# Redesigning a nanobody against L-gulonolactone oxidase 2

The target is the FAD-binding PCMH-type domain of *Arabidopsis thaliana* L-gulonolactone oxidase 2.

Target: STCRAANVAYPKTEAELVSVVAAATQAGRKMRVTTRYSHSITKLVCTDGTEGLFISTKFLNHTVQADATAMTMTVESGMTLRQLIVEAAKVGLALPYAPYWWGLTVGGMMGTGAHGSSLWGKGSAVHDYVTEIRMVSPGSVNEGFAKIRILSETTTPNEFNAAKVSLGVLGVISQVTFELQPM

Starting nanobody, numbered sequentially: QVQLQESGGGLVQAGGSLRLSCAASGTTRNILYMGWYRQAPGKERELVASIDLLGYTYYADSVKGRFTISRDNAKNTVYLQMNSLKPEDTAVYYCAVQGEPSSVGEPSTLYWGQGTQVTVSS

The two are predicted to dock like this:
Amino acid sequence: STCRAANVAYPKTEAELVSVVAAATQAGRKMRVTTRYSHSITKLVCTDGTEGLFISTKFLNHTVQADATAMTMTVESGMTLRQLIVEAAKVGLALPYAPYWWGLTVGGMMGTGAHGSSLWGKGSAVHDYVTEIRMVSPGSVNEGFAKIRILSETTTPNEFNAAKVSLGVLGVISQVTFELQPM
Amino acid sequence: QVQLQESGGGLVQAGGSLRLSCAASGTTRNILYMGWYRQAPGKERELVASIDLLGYTYYADSVKGRFTISRDNAKNTVYLQMNSLKPEDTAVYYCAVQGEPSSVGEPSTLYWGQGTQVTVSS
């Protein structure tokens, strides 16, 4: 097989992520999301003879919105769970459970969905407190090659639950909204 | 909800130039993608040129080097400068823009203009 050095995109904003996804879609490139646990795989990937693209959410790591009254917090998918705890505390909020893997990103924990229970241990299913996911997906030429979708348990339960357990299959998660608790 | 106002079409002789513009109005925060598509008689609609929020562009092979797309983000307006026009460029040209999703469950979509005729005579 043919091995190539993998290209890695490091979008710093959702708009950059949309641009990266659209360009890759238009070019017919296969895309994979890389997380903190996937960085070494990026250097070893042999594609099927086509140039692949890895998208790192490392720099998508900001708080988008925090609402202490509603007890919700929206963060970008590259934020680590450690950082999430710190940011939540700034507004008097806390996760219901202490995460087992503090270095895992918010997006990465979604991508380990089938294996999330084994990584989280008993009673620490942080993804159960996710109420909303914002995702950038490939689109057709008549959709502009990329589109943004907002998924929730109440409005889009099937897609929402699939996104919670599938890294990269439905698209690249850009933001996640958590329902938190008072400290 | 986005409203599109296209202008600049018309009749021009081969070798000539036209400039199309499309102003997007209505309350939109981020227009992610703006593009020009065309449909000639008997053909399917095709992408001619596009530009995203960051300024990255795409051009169909048939227009590379002759057409230039640009956008003014402050005015949410996209322009298509068409030089060295050929009779095969004759088509209805459609402006398309993509905004952010308006609500949960509704993906971001393209909004389309009504089209402006470009006719290139030999």

All structures and binding changes here are computed predictions, not lab measurements.

## Round 1: glutamine in place of Tyr33, tryptophan of Glu100, aspartate of Pro101, methionine of Val104

The prediction is a large impairment, with no reliable placement on the target. The original residues touch target Gly144, pair with Arg134 and cover a hydrophobic patch around Ile148 and Ile150. Losing any of these could matter.

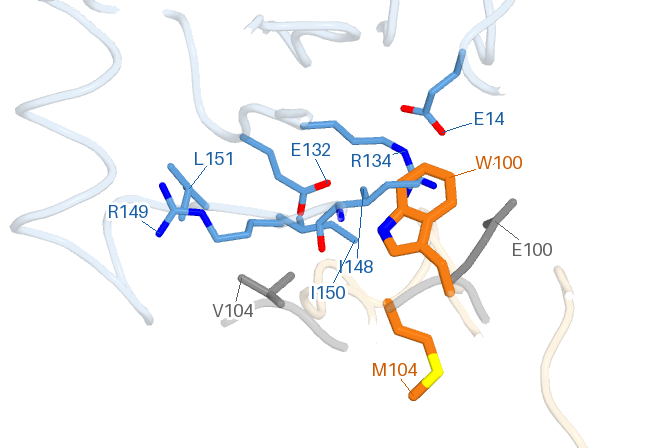
Tryptophan 100 and methionine 104 on the earlier pose near target Arg134 and Ile150, with old side chains gray, new ones orange and target residues blue. In every panel, a dashed line is a polar contact in that particular model; the text counts only contacts that most of the models share.

## Round 2: isoleucine in place of Leu32, methionine of Gln98

The model judges this pair beneficial, and it becomes the current lead. In CDR1, Ile32 keeps the contact with target Ile148. In CDR3, Met98 trades glutamine's hydrogen bonds to the target backbone for packing against Val18 and Ile148. Those nonpolar neighbors plausibly suit methionine, though either substitution could be responsible.

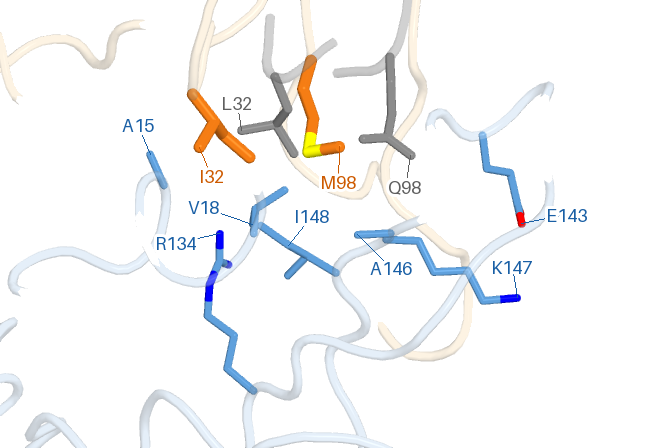
Methionine 98 and isoleucine 32 near target Val18 and Ile148.

## Round 3: methionine in place of Ile32, tyrosine of Glu100, serine of Val104, asparagine of Leu110

Computed binding is much weaker, and no dependable pose emerges. Tyrosine cannot reproduce Glu100's salt bridge to target Arg134, and serine offers less nonpolar surface to target Ile150 and Leu151. Neither effect is isolated.

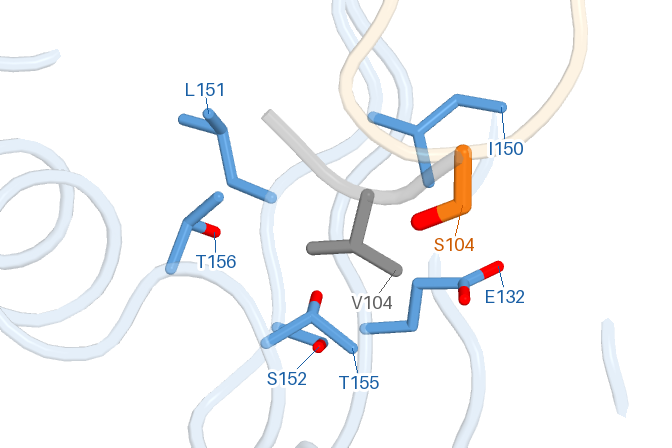
Serine 104 near target Ile150, Leu151 and Thr155.

## Round 4: tryptophan in place of Val104, arginine of Leu110

Predicted affinity falls sharply. Leu110 rests against target Glu143, so arginine might seem a natural partner, while tryptophan may be too bulky for valine's spot on target Ile150. The pose is too uncertain to check either idea.

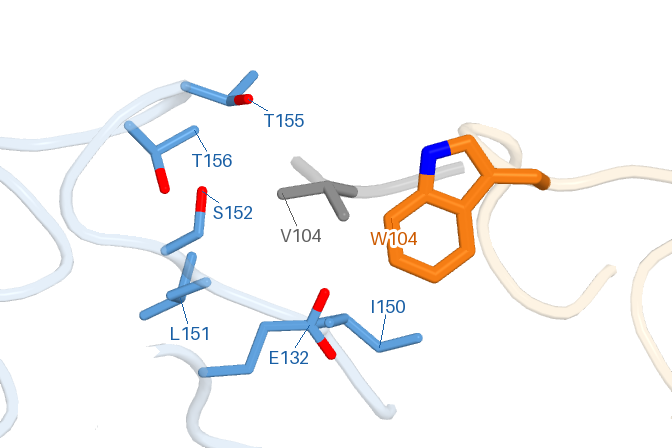
Tryptophan 104 on the earlier pose near target Ile150 and Leu151.

## Round 5: asparagine in place of Asp52, leucine of Glu100

This form is expected to grip far less tightly. In CDR2, position 52 switches its hydrogen bond from target Thr13 to Ser19. Leu100 gives up the salt bridge and meets target Ala15 and Ile148. The binder shifts, and its Met98 and Pro101 lose hydrophobic contacts, which may explain the cost.

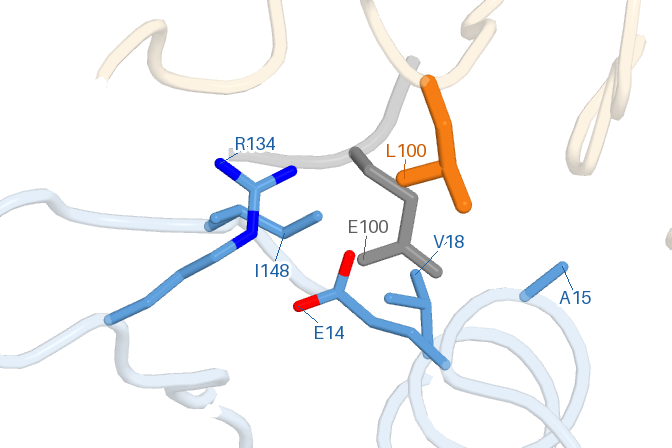
Leucine 100 near target Ala15 and Ile148, with the old binder overlaid on the new pose.

## Round 6: methionine in place of Pro101, tryptophan of Glu106

A severe impairment is predicted, without a trustworthy pose. Pro101 sits on target Ile148 and Ile150, whereas Glu106 only grazes the surface. Removing proline may loosen CDR3, or the added bulk may not fit.

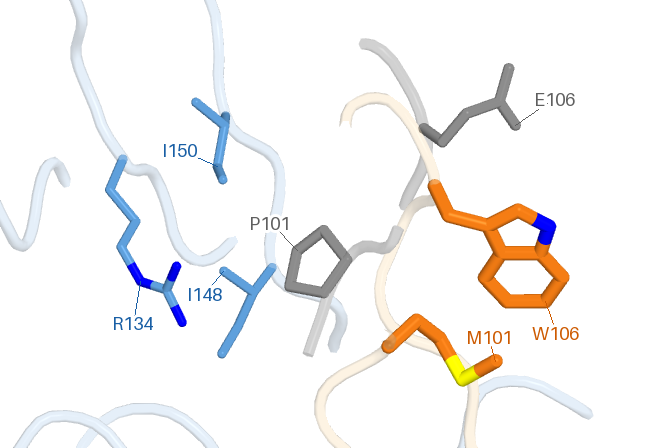
Methionine 101 and tryptophan 106 on the earlier pose near target Ile148 and Ile150.

## Round 7: leucine in place of Asp52, glutamate of Pro107

The computed verdict is favorable, and both substitutions join the current lead. Leu52 exchanges aspartate's hydrogen bond for packing along the target helix at Ser19, Ala22 and Ala23, small residues that leave room for a hydrophobic partner. Glu107 adds a salt bridge to target Lys147, despite the like charge of nearby Glu143. Either could supply the gain.

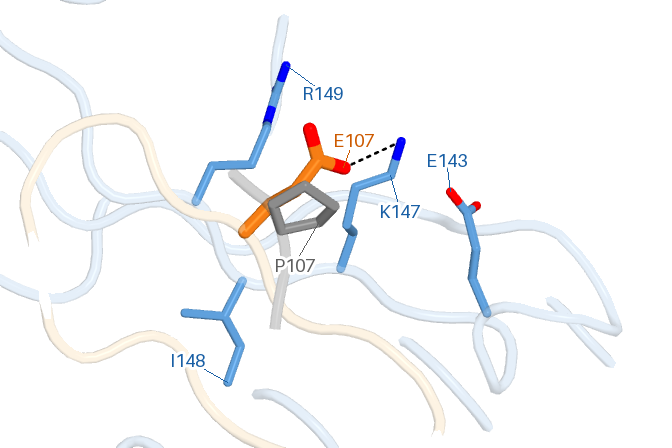
Glutamate 107 near target Glu143, Lys147 and Arg149.

## Round 8: glutamate in place of Gly105, isoleucine of Glu107

Modelled binding is weaker. Position 105 loses its backbone hydrogen bonds to target Ile150 and Thr155, and Ile107 cannot pair with target Lys147. Both changes probably loosen CDR3's hold on this strand.

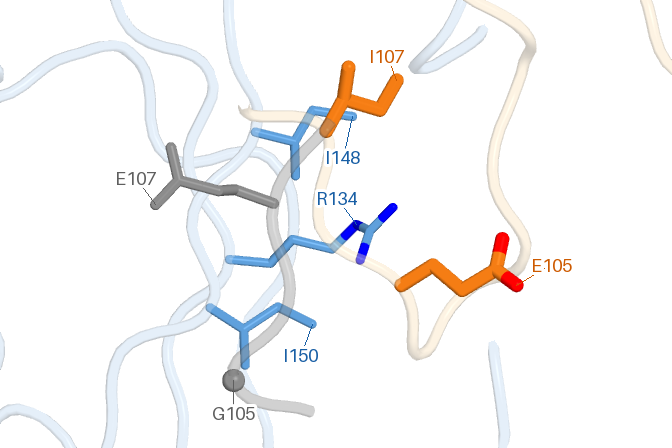
Isoleucine 107 and glutamate 105 near target Ile148 and Ile150, with the old binder overlaid.

## Round 9: tryptophan in place of Tyr33, aspartate of Tyr56, glycine of Ser102, threonine of Ser103

Expected affinity drops steeply. Trp33 gains a hydrogen bond to target Gly144 but leaves Phe145, while Asp56 still touches target Ala23. Positions 102 and 103 make little contact before or after. Losses elsewhere, including binder Glu100's salt bridge, may contribute.

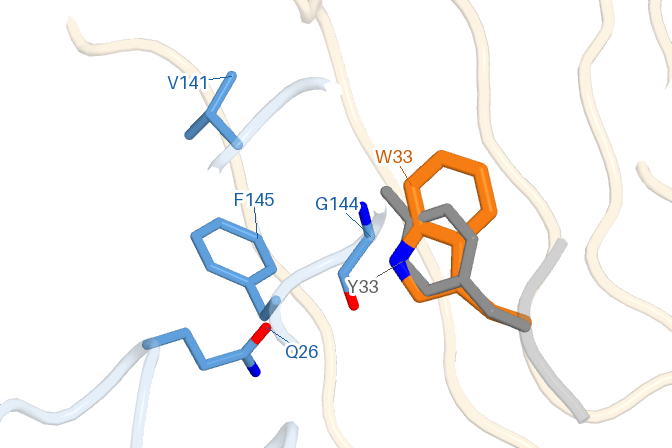
Tryptophan 33 near target Gly144 and Phe145.

## Round 10: proline in place of both Asn30 and Val104

This version is predicted to hold about as tightly, so the current lead stays. Position 30 has no stable contact either way. Pro104 only brushes target Glu132, Ile150 and Ser152, suggesting that valine's closer packing there is dispensable.

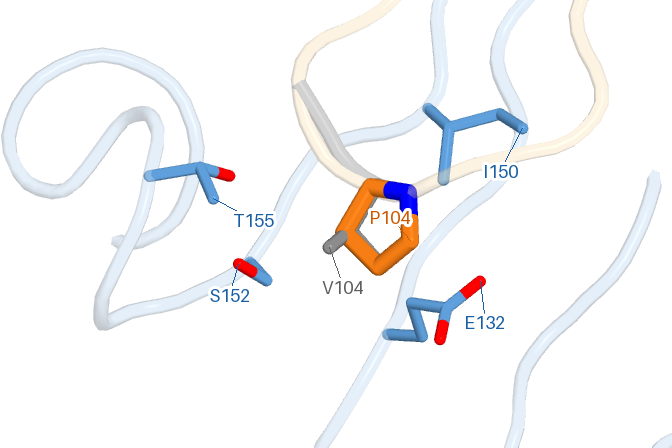
Proline 104 near target Glu132, Ile150 and Ser152.

## Round 11: glycine in place of Glu100, asparagine of Ser102

The model points to an impairment. Gly100 has no side chain to reach target Arg134 or Ile148, and Asn102 finds no lasting partner. Binder Pro101 and Val104 also leave target Ile150, perhaps because glycine relaxes the loop.

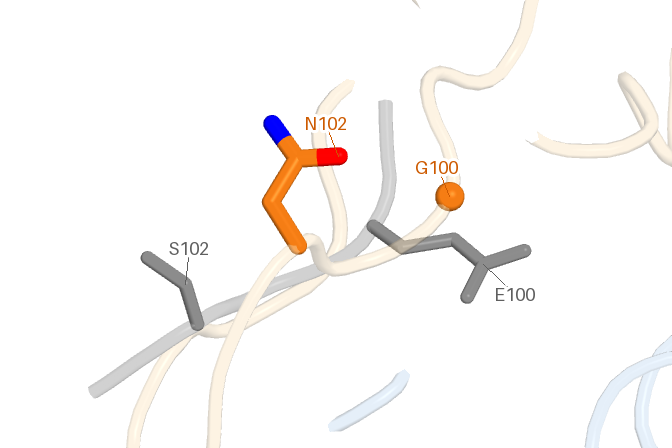
Glycine 100 and asparagine 102 with the old binder overlaid and no target residue close enough to draw.

## Round 12: lysine in place of Met98, phenylalanine of Val104

The calculation finds this pair detrimental. Lys98 swaps packing on target Val18 for hydrogen bonds to the backbone of Glu143 and Ala146, echoing the original glutamine. Phe104 moves to target Gln65, and binder Glu100 loses its salt bridge. Any of these might account for the decline.

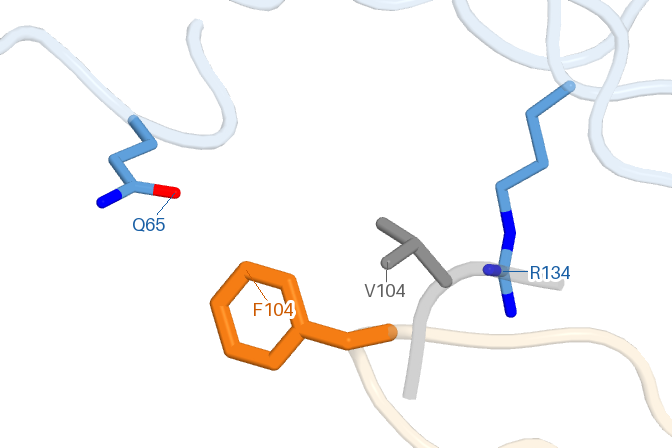
Phenylalanine 104 near target Gln65 and Arg134, with the old binder overlaid.

## Round 13: phenylalanine in place of Tyr33, aspartate of Tyr56, leucine of Glu100, serine of Gly105

Computed binding is tighter, and all four enter the current lead. Phe33 stays on target Gly144 and Phe145, and Asp56 on target Ala23. Leu100 sacrifices the salt bridge but removes a negative charge beside target Glu14, packing against that residue and Ala15. Ser105 replaces glycine's backbone bonds with a hydrogen bond to target Glu132.

Leu100 and Asp56 each appear in an earlier, much poorer variant, so their value may depend on the accompanying substitutions.

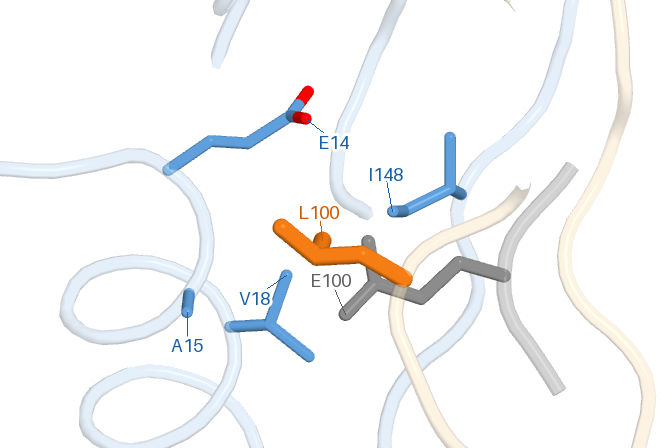
Leucine 100 near target Glu14 and Ala15, with the old binder overlaid.

## Round 14: tyrosine in place of Asn30, tryptophan of Phe33

Predicted affinity moves downward. Tyr30 keeps asparagine's contact with target Ala15, but Trp33 loses target Phe145, as in round 9. The larger ring may fit poorly, although it is never tested alone.

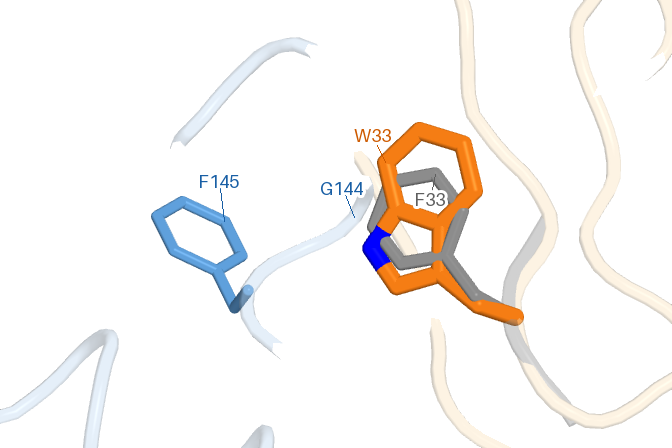
Tryptophan 33 beside target Gly144 and Phe145.

## Round 15: leucine in place of Ile32, methionine of Asp56, alanine of Thr57, glycine of Glu106

The modelled grip is far looser. Position 32 leaves the target helix for Ile148, and Ala57 loses a faint contact with target Gln26. Met56 adds target Ala22, and Gly106 bonds to the backbone of target Ile150. The whole binder shifts, however, pulling Asn30 and Phe33 off target Ala15 and Phe145, which may outweigh those additions.

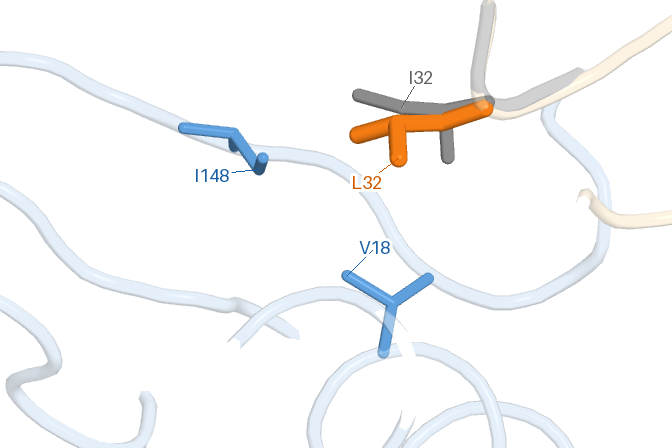
Leucine 32 near target Val18 and Ile148, with the old binder overlaid.

## Round 16: isoleucine in place of Val104, phenylalanine of Leu110

The prediction is a probable wash, and neither is kept. Both larger side chains retain their predecessors' contacts, with Ile104 adding target Val64 and Phe110 adding target Gly144. Losses elsewhere in CDR3 may offset this.

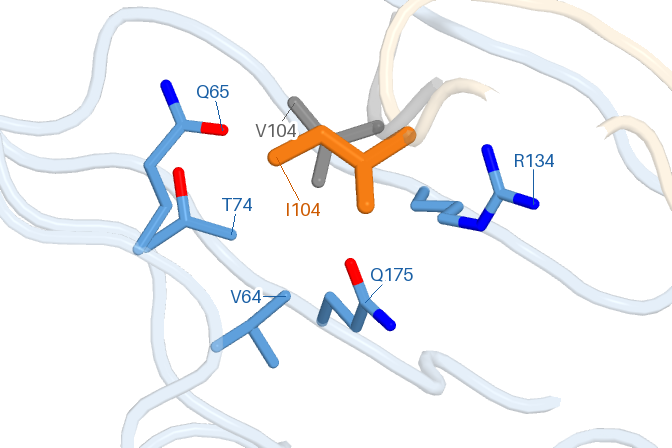
Isoleucine 104 near target Val64, Gln65 and Thr74.

## The final design

The best design comes from round 13 and is predicted to bind far better than the start, with a confidently modelled interface. It carries Ile32, Phe33, Leu52, Asp56, Met98, Leu100, Ser105 and Glu107.

Final sequence: QVQLQESGGGLVQAGGSLRLSCAASGTTRNIIFMGWYRQAPGKERELVASILLLGDTYYADSVKGRFTISRDNAKNTVYLQMNSLKPEDTAVYYCAVMGLPSSVSEESTLYWGQGTQVTVSS

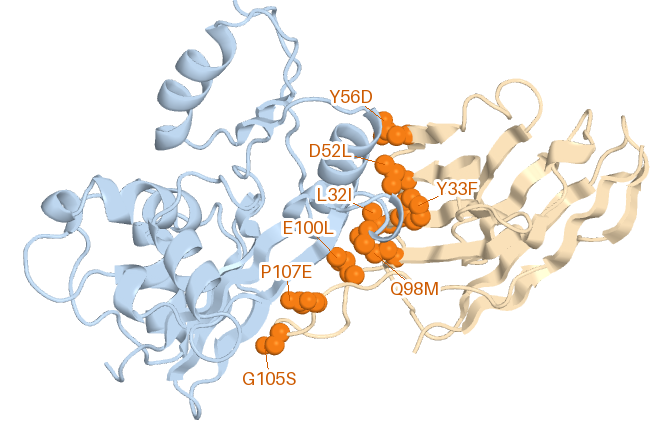
The final complex, with the target pale blue, the binder pale orange and substituted side chains as orange spheres.

## What this target wants from a binder

Along the target helix from Glu14 to Gln26, the predictions favor medium-sized hydrophobic side chains: binder Ile32 and leucines 52, 53, 54 and 100. Binder Ser50 and Tyr58 engage its Gln26 end. Methionine at 98 belongs to a favored pair, though it is not among the final contacts.

The target stretch from Val141 to Phe145 is held by binder Phe33, Tyr37, Leu47 and Leu110. A single aromatic ring appears to suit position 33.

On the target strands, the predictions favor a CDR3 that combines packing with hydrogen bonds. Binder Pro101 rests on Ile148, the backbones of 103 and 104 meet Arg134, and Ser105, Glu107 and Ser108 bond to target Glu132, Ile150 and Ile148, respectively. Position 104 tolerates valine, isoleucine or proline.

The predictions disfavor variants with tryptophan at 33, lysine at 98, glycine at 100, aromatics at 100 or 104, or a replacement for Pro101. Every substitution comes in a group, so these preferences remain inferences.